Designing a nanobody against NapF

The target is ferredoxin-type protein NapF from Alteromonadales: MVDLARRNFFKAKKLTTAPAIRLPWVLNETTFIAGCTQCGECLTSCPENIIQKGDGGFPEVNFLKGECTFCQACVESCQQPLFAERALASEINAWDLDISIKGDCLAVNDVFCQSCQECCETEAISFKYINSSVPQPQIKLSDCTNCGACVAICPQSSIELTPKKFCG

The starting binder is a nanobody, numbered sequentially along its chain: QVKLQESGGGLVQPGGSLRLSCASSVPISRLPGMGWYRQAPGKQRELVAGITVLRKTEYADSVKGRFTISRDDAKNTVFLQMNSLTTEDTAVYYCNAERYRPRSRENYWGQGTQVTVSS

Predicted structure:
């Protein structure tokens, strides 16, 4: 007997183009949706005010509003077992997101801009002369913490953080 | 780089009070936890009091009821109010901040401030 819930899950995943970005160090989407009481404590506790109500009333992060500083206020405020243990936060990634630069980036269109490099604390973003008289952005993914600082600072909103797609 | 600067130490008589301050070079709202440690001569450094970003506190048993940790996020400063001091409280007091980043753990220490409880 084919499991219809499993079948519908695959179709729903392919229909979403911008799935929600949850809070840092959330165990997984299934656990988060099942356990979140939508109490709103994480929203009010975030000093950077980047957490908002998403679809279905579930909390999500909007990096257009600012960056995550990894302070763990949202984790501490939550009374549900939705997160990796706080002692382990320094051992694992807070998120596993793709980062991309869209075609309306000033530098891609030959207008000088290096704002994203200037805000990147891990120096994951660099600029090099490639095929233009204006230096072009490059991202070293292994150095990126997914903090969202570059998303917030970009004057064209050309940088996106998105959940990774399954199997390409 | 988080730089921490303690102040408020000094000489005080038994039963007296002191208030220590720890100023941070970065917003303390970005730090998961801060605290005070102390080290007396010949002893290991020990936790005195800790405070989280949401103001949850913890205290060593030896100071409960006498010491109060607090924070002022607008001033980027953590305080330790020390009341009913005894000679056993004599030590160098150090401010500490922990900064957790994904796959990174950093601890920052101030230079310390001497507290001496003596007649």
């Amino acid at each position: 007997m084919v499991d219809l819930a499993r079948r519908n899950f695959f179709k729903a995943k392919k229909l979403t183009t911008a799935p929600a970005i949850r809070l840092p160090w959330v165990l997984n989407e299934t656990t988060f949706i099942a356990g979140c009481t939508q109490c709103g404590e994480c929203l009010t506790s975030c000093p950077e005010n980047i957490i908002q109500k998403g679809d279905g009333g579930f909390p999500e992060v909007n990096f257009l509003k600012g960056e995550c500083t990894f302070c763990q206020a949202c984790v501490e405020s939550c009374q549900q077992p939705l997160f990796a243990e706080r002692a382990l936060a320094s051992e694992i990634n807070a998120w596993d997101l793709d980062i991309s630069i869209k075609g309306d980036c000033l530098a891609v269109n030959d207008v000088f801009c290096q704002s994203c490099q200037e805000c990147c604390e891990t120096e994951a973003i660099s600029f090099k002369y490639i095929n233009s008289s204006v230096p072009q952005p490059q991202i070293k993914l292994s150095d990126c913490t997914n903090c969202g600082a570059c998303v917030a600072i970009c004057p064209q909103s050309s940088i996106e953080l998105t959940p990774k797609k399954f199997c390409g | 780089q988080v730089k921490l600067q303690e102040s408020g130490g000094g000489l005080v008589q038994p039963g007296g009070s002191l208030r220590l301050s720890c100023a941070s070079s970065v917003p303390i709202s970005r730090l998961p936890g801060m605290g005070w440690y102390r080290q007396a001569p010949g002893k290991q450094r020990e936790l005195v009091a800790g405070i989280t970003v949401l103001r949850k506190t913890e205290y060593a048993d030896s100071v409960k009821g006498r010491f109060t940790i607090s924070r002022d996020d607008a001033k980027n400063t953590v305080f330790l109010q020390m009341n009913s001091l005894t000679t056993e409280d004599t030590a160098v007091y150090y401010c500490n901040a922990e900064r957790y980043r994904p796959r990174s753990r950093e601890n920052y220490w101030g230079q310390g401030t001497q507290v001496t409880v003596s007649s």

All structures and outcomes here are computed predictions, and none has been tested by experiment.

Q: The binder's Lys56, in CDR2, rests against the target's helical Glu76. True or false: Lys56→Tyr weakens predicted binding relative to the parent, the best design so far.

A: True, and the starting design remains the parent. Tyrosine still lies against Glu76, but probably suits this acidic neighbour less well than a flexible, positive side chain.

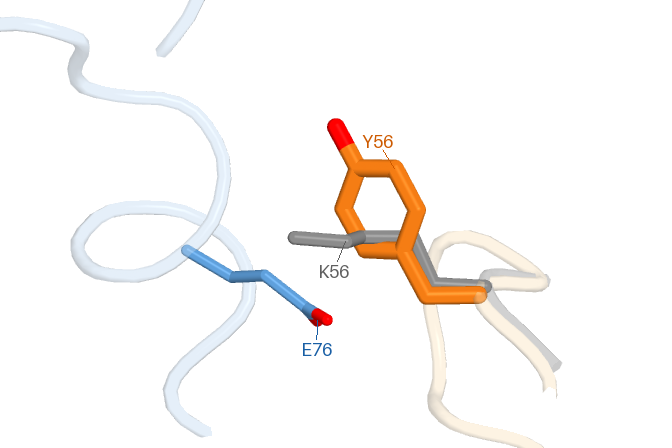
Lys56→Tyr beside the target's Glu76, with the old side chain in grey, the new in orange and target residues in blue. In every panel, a dashed line is a polar contact in that particular model; a bond that most other predictions lack is treated as absent in the text.

Q: In CDR3, Arg101 forms a salt bridge with the target's Glu121, Pro102 nestles among its Trp25, Phe70, Asn93, Ala94 and Thr145, and Ser104 pairs backbones with its Ser90. Does Arg101→Asn + Pro102→Tyr + Ser104→Arg favour or disfavour predicted binding?

A: It strongly disfavours it, and the parent stays. No reliable complex emerges. Lost charge pairing or added bulk could be responsible, but the replacements cannot be judged separately.

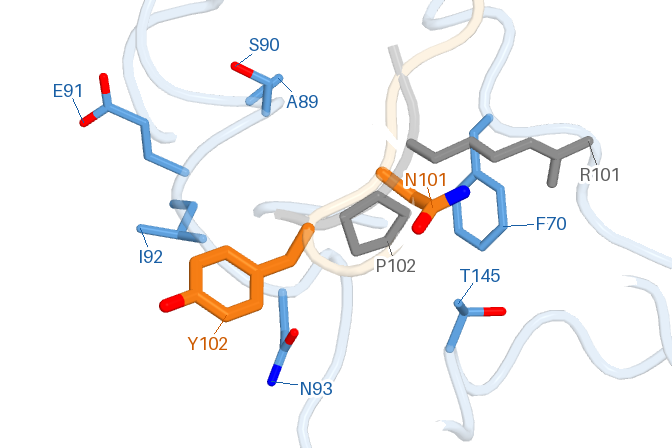
Arg101→Asn + Pro102→Tyr, with the target's Phe70, Ser90, Asn93 and Thr145.

Q: Tyr100, in CDR3, only grazes the target's Phe70, Gln72 and Ser90. Does predicted binding survive Tyr100→His intact?

A: Yes, and it improves, so this mutant becomes the parent. Histidine hydrogen-bonds to Gln72, and the smaller polar ring may let the loops settle closer. The binder's Pro32 now meets Gln72 too, and its Arg103 gains hydrogen bonds to the target's Asn93 and Ser142 backbone.

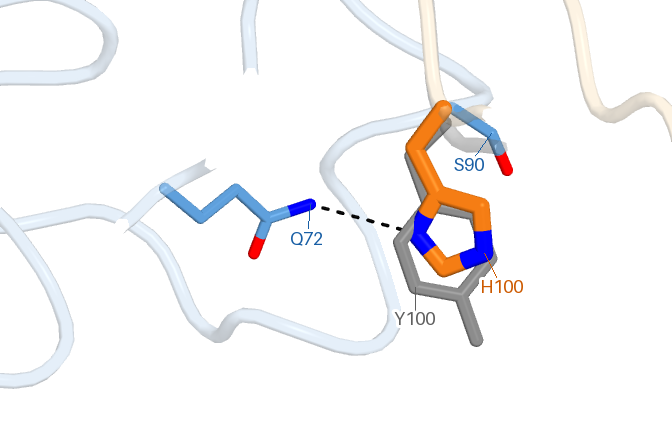
Tyr100→His, with the target's Gln72 and Ser90.

Q: In this parent, Lys56 only brushes the target's Glu76. Up, down or flat: how does Lys56→Arg affect predicted binding?

A: Flat, so lysine is kept. Arginine forms a salt bridge with Glu76 and hydrogen-bonds to its backbone, as the binder's Leu54 also bonds to that glutamate. These extra contacts bring no clear gain, perhaps because pairing charges means giving up contact with water.

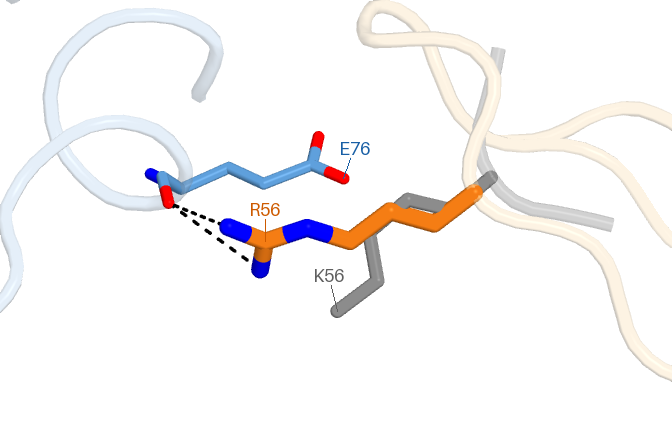
Lys56→Arg, with the target's Glu76.

Q: The binder's Pro102 sits among the target's Trp25, Phe70, Asn93, Ala94 and Thr145. Is the Pro102→Leu mutant predicted to outperform the parent?

A: No, it underperforms badly and is dropped. It has no dependable docked position, so contacts cannot explain the result. In this parent, CDR3 may rely on proline's rigid ring for its shape.

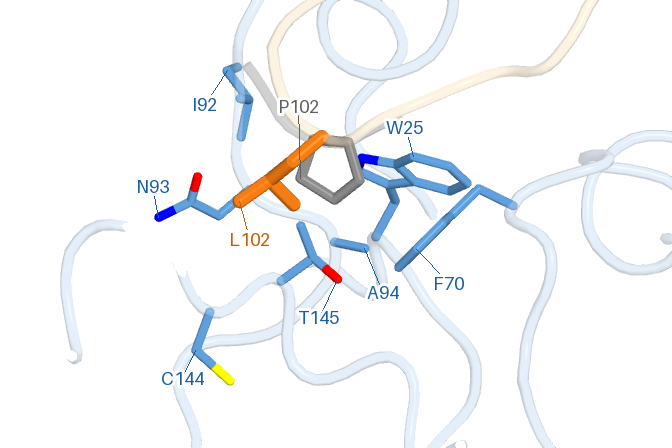
Pro102→Leu, with the target's Trp25, Phe70, Asn93, Ala94 and Thr145.

Q: Val53, in CDR2, lies against the target's helical Ala73. Does Val53→Phe give the target a stronger predicted partner?

A: No, a much weaker one, and valine stays. The mutant finds no convincing placement. A likely reason is that the space against the helix is too tight for an aromatic ring.

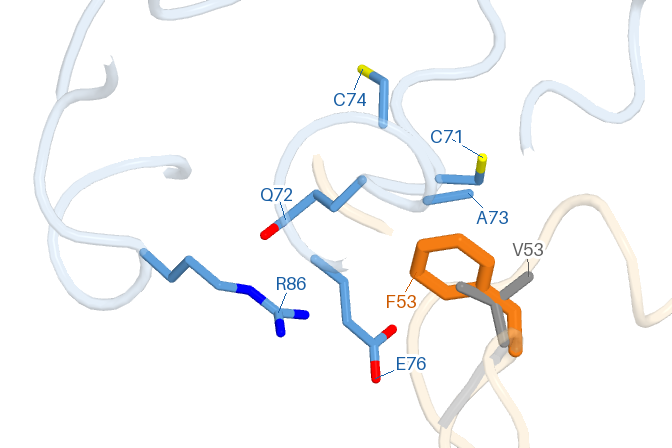
Val53→Phe laid onto the parent's pose, with the target's Cys71, Gln72, Ala73 and Glu76.

Q: Leu54, in CDR2, covers the target's Ala73, Glu76 and Ser77. True or false: Leu54→Thr makes a weaker predicted binder.

A: True, so the parent stands. Threonine hydrogen-bonds to Glu76 and still meets Ala73, but no longer reaches Ser77. Leucine's broader nonpolar cover seems worth more than the added polar bonds.

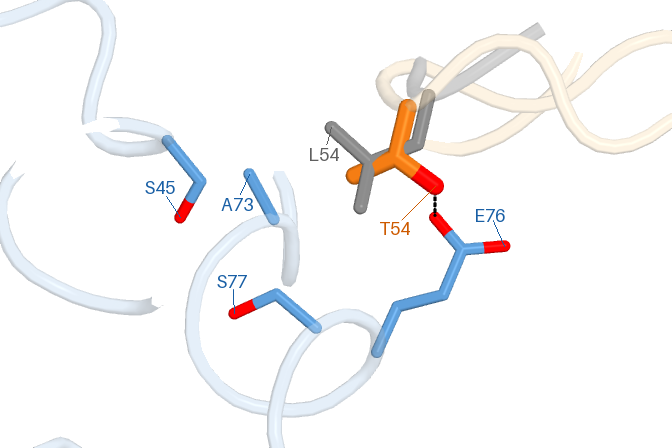
Leu54→Thr, with the target's Ala73, Glu76 and Ser77.

Q: Leu31, in CDR1, skims the target's Cys71. In CDR3, His100 hydrogen-bonds to the target's Gln72, and Arg105 to its Ser90 and Ala87 backbone. Does Leu31→Phe + His100→Tyr + Arg105→Gln favour or disfavour predicted binding?

A: It favours it, and all three replacements pass into the new parent. Tyr100 rests on Ser90, while Phe31 and Gln105 make only glancing contact with Cys71 and Ser90 respectively. The binder's Leu54 gains a backbone hydrogen bond to the target's Glu76. With several hydrogen bonds given up, the contacts do not readily explain the gain, and no single replacement can claim it.

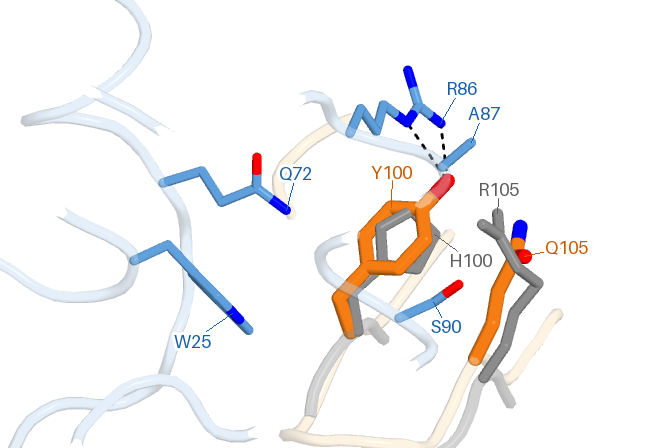
His100→Tyr + Arg105→Gln, with the target's Gln72, Ala87 and Ser90.

Q: The binder's Ser29 contacts the target's Pro47, Phe31 grazes its Cys71, and Leu54 spans its Ala73, Glu76 and Ser77. Does predicted binding survive Ser29→Ala + Phe31→Asp + Leu54→Asn intact?

A: No, it weakens sharply, and the parent is retained. Ala29 hardly reaches Pro47, and Asp31 holds no lasting contact. Asn54 hydrogen-bonds to Ala73 and Glu76 but loses Ser77, as threonine did. The binder's Arg30 gains a salt bridge with the target's Glu48, yet looser packing may outweigh the new polar contacts.

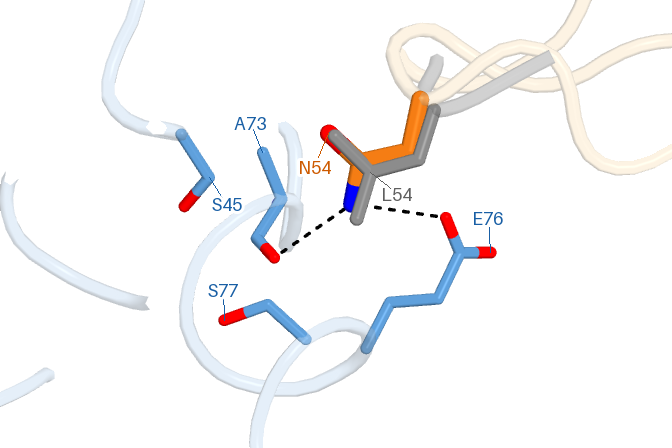
Leu54→Asn, with the target's Ala73, Glu76 and Ser77.

Q: Arg30, in CDR1, leans on the target's Thr69 and forms a salt bridge with its Glu121. Up, down or flat: where does Arg30→Pro send predicted binding?

A: Down, so arginine stays. Proline keeps the Thr69 contact but cannot pair with Glu121, which suggests that the positive charge matters.

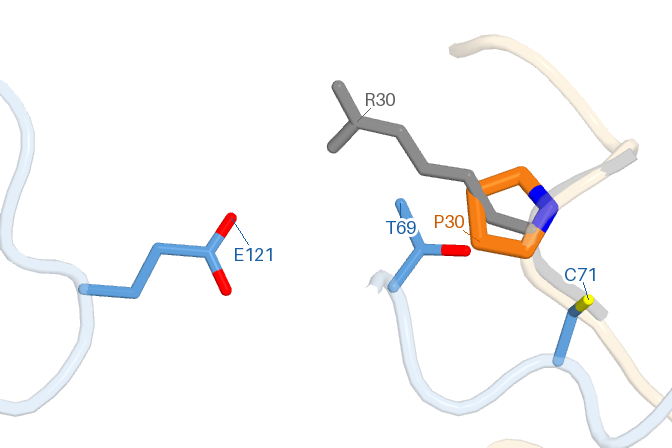
Arg30→Pro, with the target's Thr69, Cys71 and Glu121.

Q: Pro32, in CDR1, fits against the target's Cys71 and Gln72. Is the Pro32→Gly mutant predicted to outperform the parent?

A: No, it falls far behind and is discarded. Glycine scarcely meets Cys71, and the binder's Leu54 loses its backbone bond to the target's Glu76. Proline probably supplies both a packing surface and stiffness, and glycine offers neither.

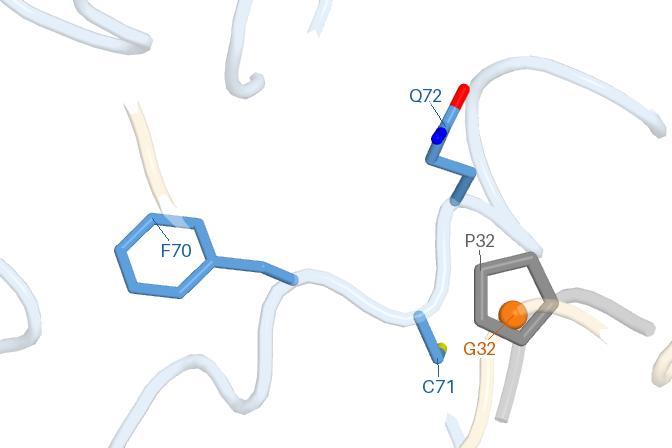
Pro32→Gly, with the target's Phe70, Cys71 and Gln72.

Q: In CDR3, Arg99 forms a salt bridge with the target's Glu121. Arg103 pairs backbones with the target's Ser90 and Ile92 and hydrogen-bonds to its Asn93 and Ser142, while Ser104 also pairs with Ser90. Does Arg99→Asn + Arg103→Leu + Ser104→Gly make a stronger predicted partner?

A: No, a weaker one, and the parent is unchanged. Asn99 and Gly104 make no stable contact, and Leu103 lies against the target's Asp143 and Thr145 instead. Losing the salt bridge and the backbone pairing probably costs more than this packing returns.

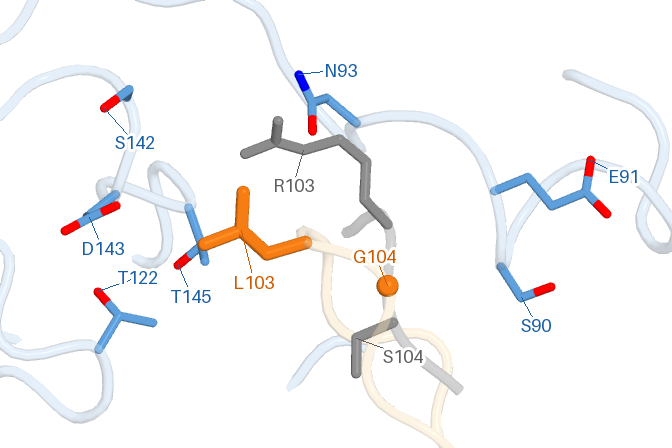
Arg103→Leu + Ser104→Gly, with the target's Ser90, Asn93, Asp143 and Thr145.

Q: The binder's Leu54 covers the target's Ala73, Glu76 and Ser77, Lys56 touches Glu76, and Arg101 pairs with the target's Glu121. True or false: Leu54→Ser + Lys56→Arg + Arg101→Leu weakens predicted binding.

A: True, and greatly, so none is kept. Ser54 holds only Glu76, Arg56 makes slight contact, and Leu101 trades the salt bridge for packing on the target's Phe70. Since Lys56→Arg alone was neutral in an earlier parent, the other two replacements are the likelier causes.

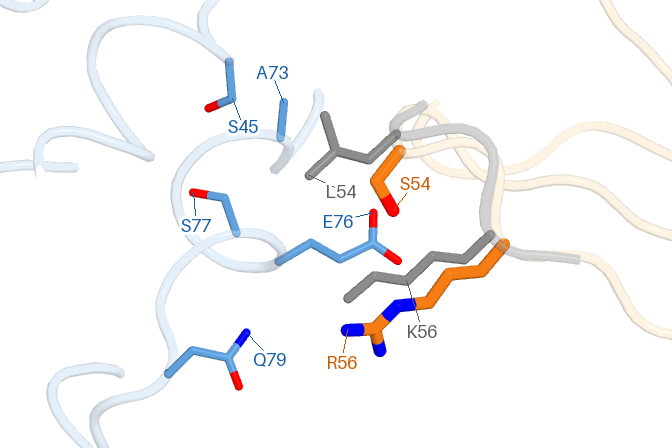
Leu54→Ser + Lys56→Arg, with the target's Ala73, Glu76, Ser77 and Gln79.

Q: The binder's Arg30 contacts the target's Thr69 and Glu121. Does Arg30→Glu favour or disfavour predicted binding?

A: It disfavours it heavily, and the parent holds. Glutamate only brushes the target's Thr69 and Cys71, and the binder's Leu54 slips off the target's Ala73. Repulsion from Glu121 would explain why reversing the charge costs more than removing it with proline.

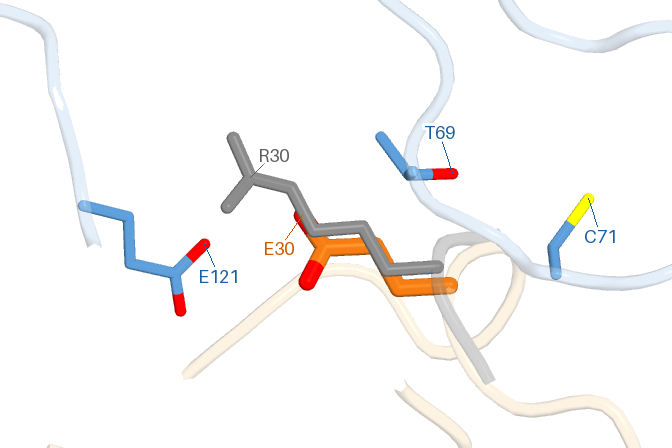
Arg30→Glu, with the target's Thr69, Cys71 and Glu121.

Q: The binder's Lys56 lies against the target's Glu76. Does predicted binding survive Lys56→Pro intact?

A: No, it drops steeply, and lysine remains. No trustworthy complex forms. Like tyrosine, proline removes the charge, but it also restricts the backbone and may distort CDR2.

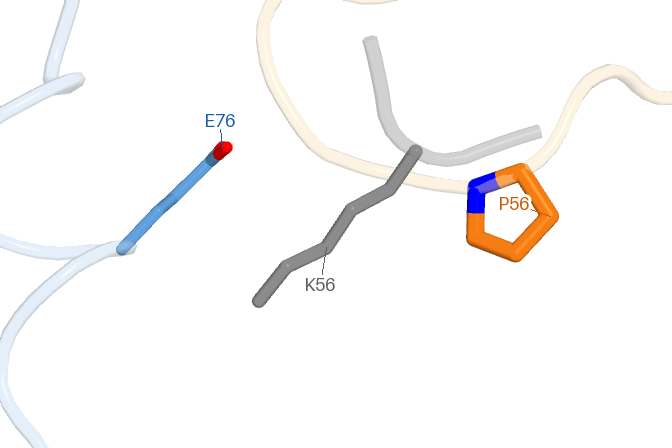
Lys56→Pro, with the target's Glu76.

Q: The binder's Pro102 still contacts the target's Trp25, Phe70, Asn93, Ala94 and Thr145, in a parent now carrying Phe31, Tyr100 and Gln105. Up, down or flat: how does Pro102→Leu affect predicted binding here?

A: Up, and this mutant becomes the parent. Leucine occupies a different patch, the target's Thr122, Asp143 and Thr145. The binder's Tyr100 gains packing on the target's Ala89, and Arg101 on its Phe70 and Thr145, though Arg103 gives up several hydrogen bonds. The same replacement fared badly earlier, so the intervening changes at positions 31, 100 and 105 presumably allow CDR3 to repack.

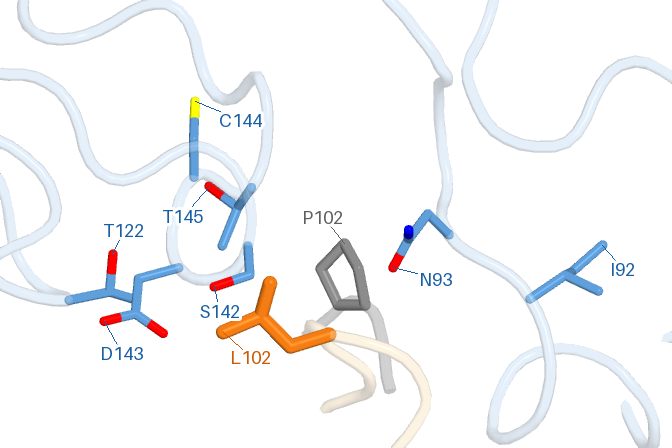
Pro102→Leu, with the target's Thr122, Asp143 and Thr145.

Q: In CDR3, Glu98 has no persistent target contact, Tyr100 lies on the target's Trp25, Ala89 and Ser90, and Ser104 pairs backbones with Ser90. Is Glu98→His + Tyr100→Trp + Ser104→Ile predicted to outperform the parent?

A: No, it does far worse and is set aside. No credible docking remains. Larger side chains at 100 and 104 may crowd the target's Ser90 region, though the cause is not isolated.

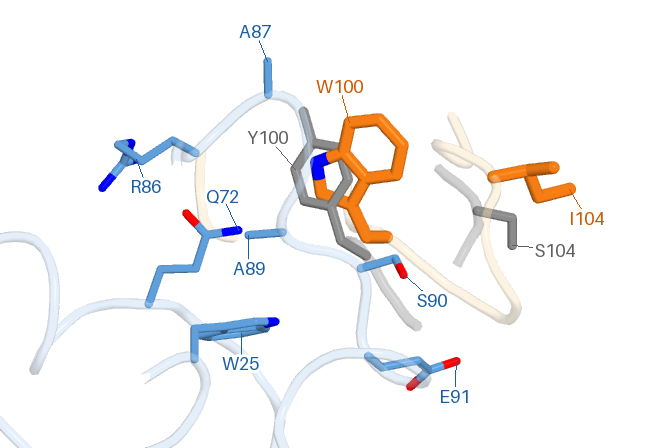
Tyr100→Trp + Ser104→Ile, with the target's Trp25, Ala89 and Ser90.

Q: The binder's Pro32 meets the target's Cys71 and Gln72, Val53 its Ala73, and Ser104 its Ser90 backbone. Does Pro32→Thr + Val53→Leu + Ser104→Arg give the target a stronger predicted partner?

A: No, a far weaker one, so the parent stays. The complex cannot be placed with confidence. Replacements at 32 and 53 have each been costly alone, so either could contribute, as could the bulk at 104.

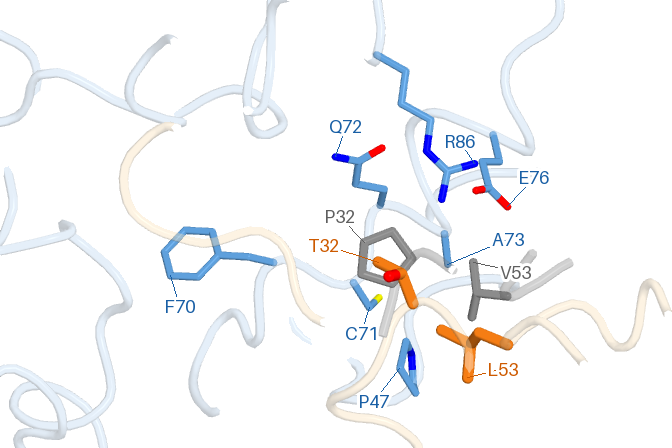
Pro32→Thr + Val53→Leu, with the target's Cys71, Gln72 and Ala73.

The best design carries Leu31→Phe + Pro102→Leu + Arg105→Gln and is predicted to bind far better than the start, with a confidently modelled interface: QVKLQESGGGLVQPGGSLRLSCASSVPISRFPGMGWYRQAPGKQRELVAGITVLRKTEYADSVKGRFTISRDDAKNTVFLQMNSLTTEDTAVYYCNAERYRLRSQENYWGQGTQVTVSS

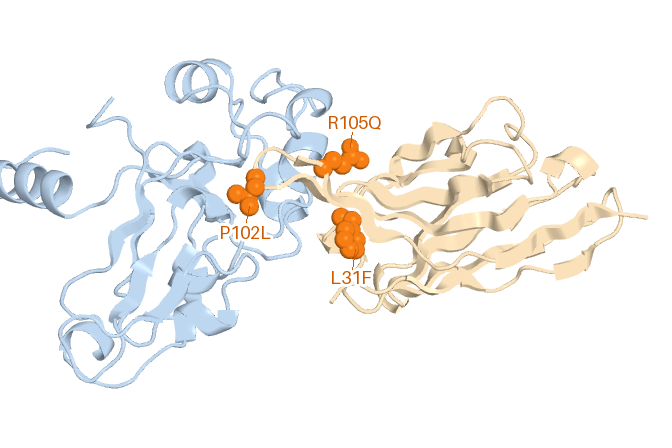
The final complex, with the target in pale blue, the binder in pale orange and side chains that differ from the start as orange spheres.

Against the target's Cys71 to Ser77 stretch, the predictions favour close, nonpolar packing from the binder: rigid proline at 32, compact valine at 53 and leucine at 54. Beside the target's Glu76, binder position 56 does best with a flexible positive side chain, while Thr52 supplies a hydrogen bond.

Around the target's Glu121, they favour arginines at binder positions 30, 99 and 101. Only Arg30 was tested alone, and in the final complex it rests on the target's Thr69 while the other two make the salt bridges. In CDR3, the preferred arrangement has Tyr100 on the target's Trp25, Ala89 and Ser90, Arg103 along its Glu91 to Asn93, and a small Ser104 paired with its Ser90 backbone. Leucine at 102 is favoured only in the design that also has Phe31, Tyr100 and Gln105.

The predictions argue against negative charge at 30, glycine at 32, bulk at 53, short polar residues at 54, and tyrosine or proline at 56. Extra hydrogen bonds alone do not reliably help, and a replacement's value can reverse when the rest of the binder changes.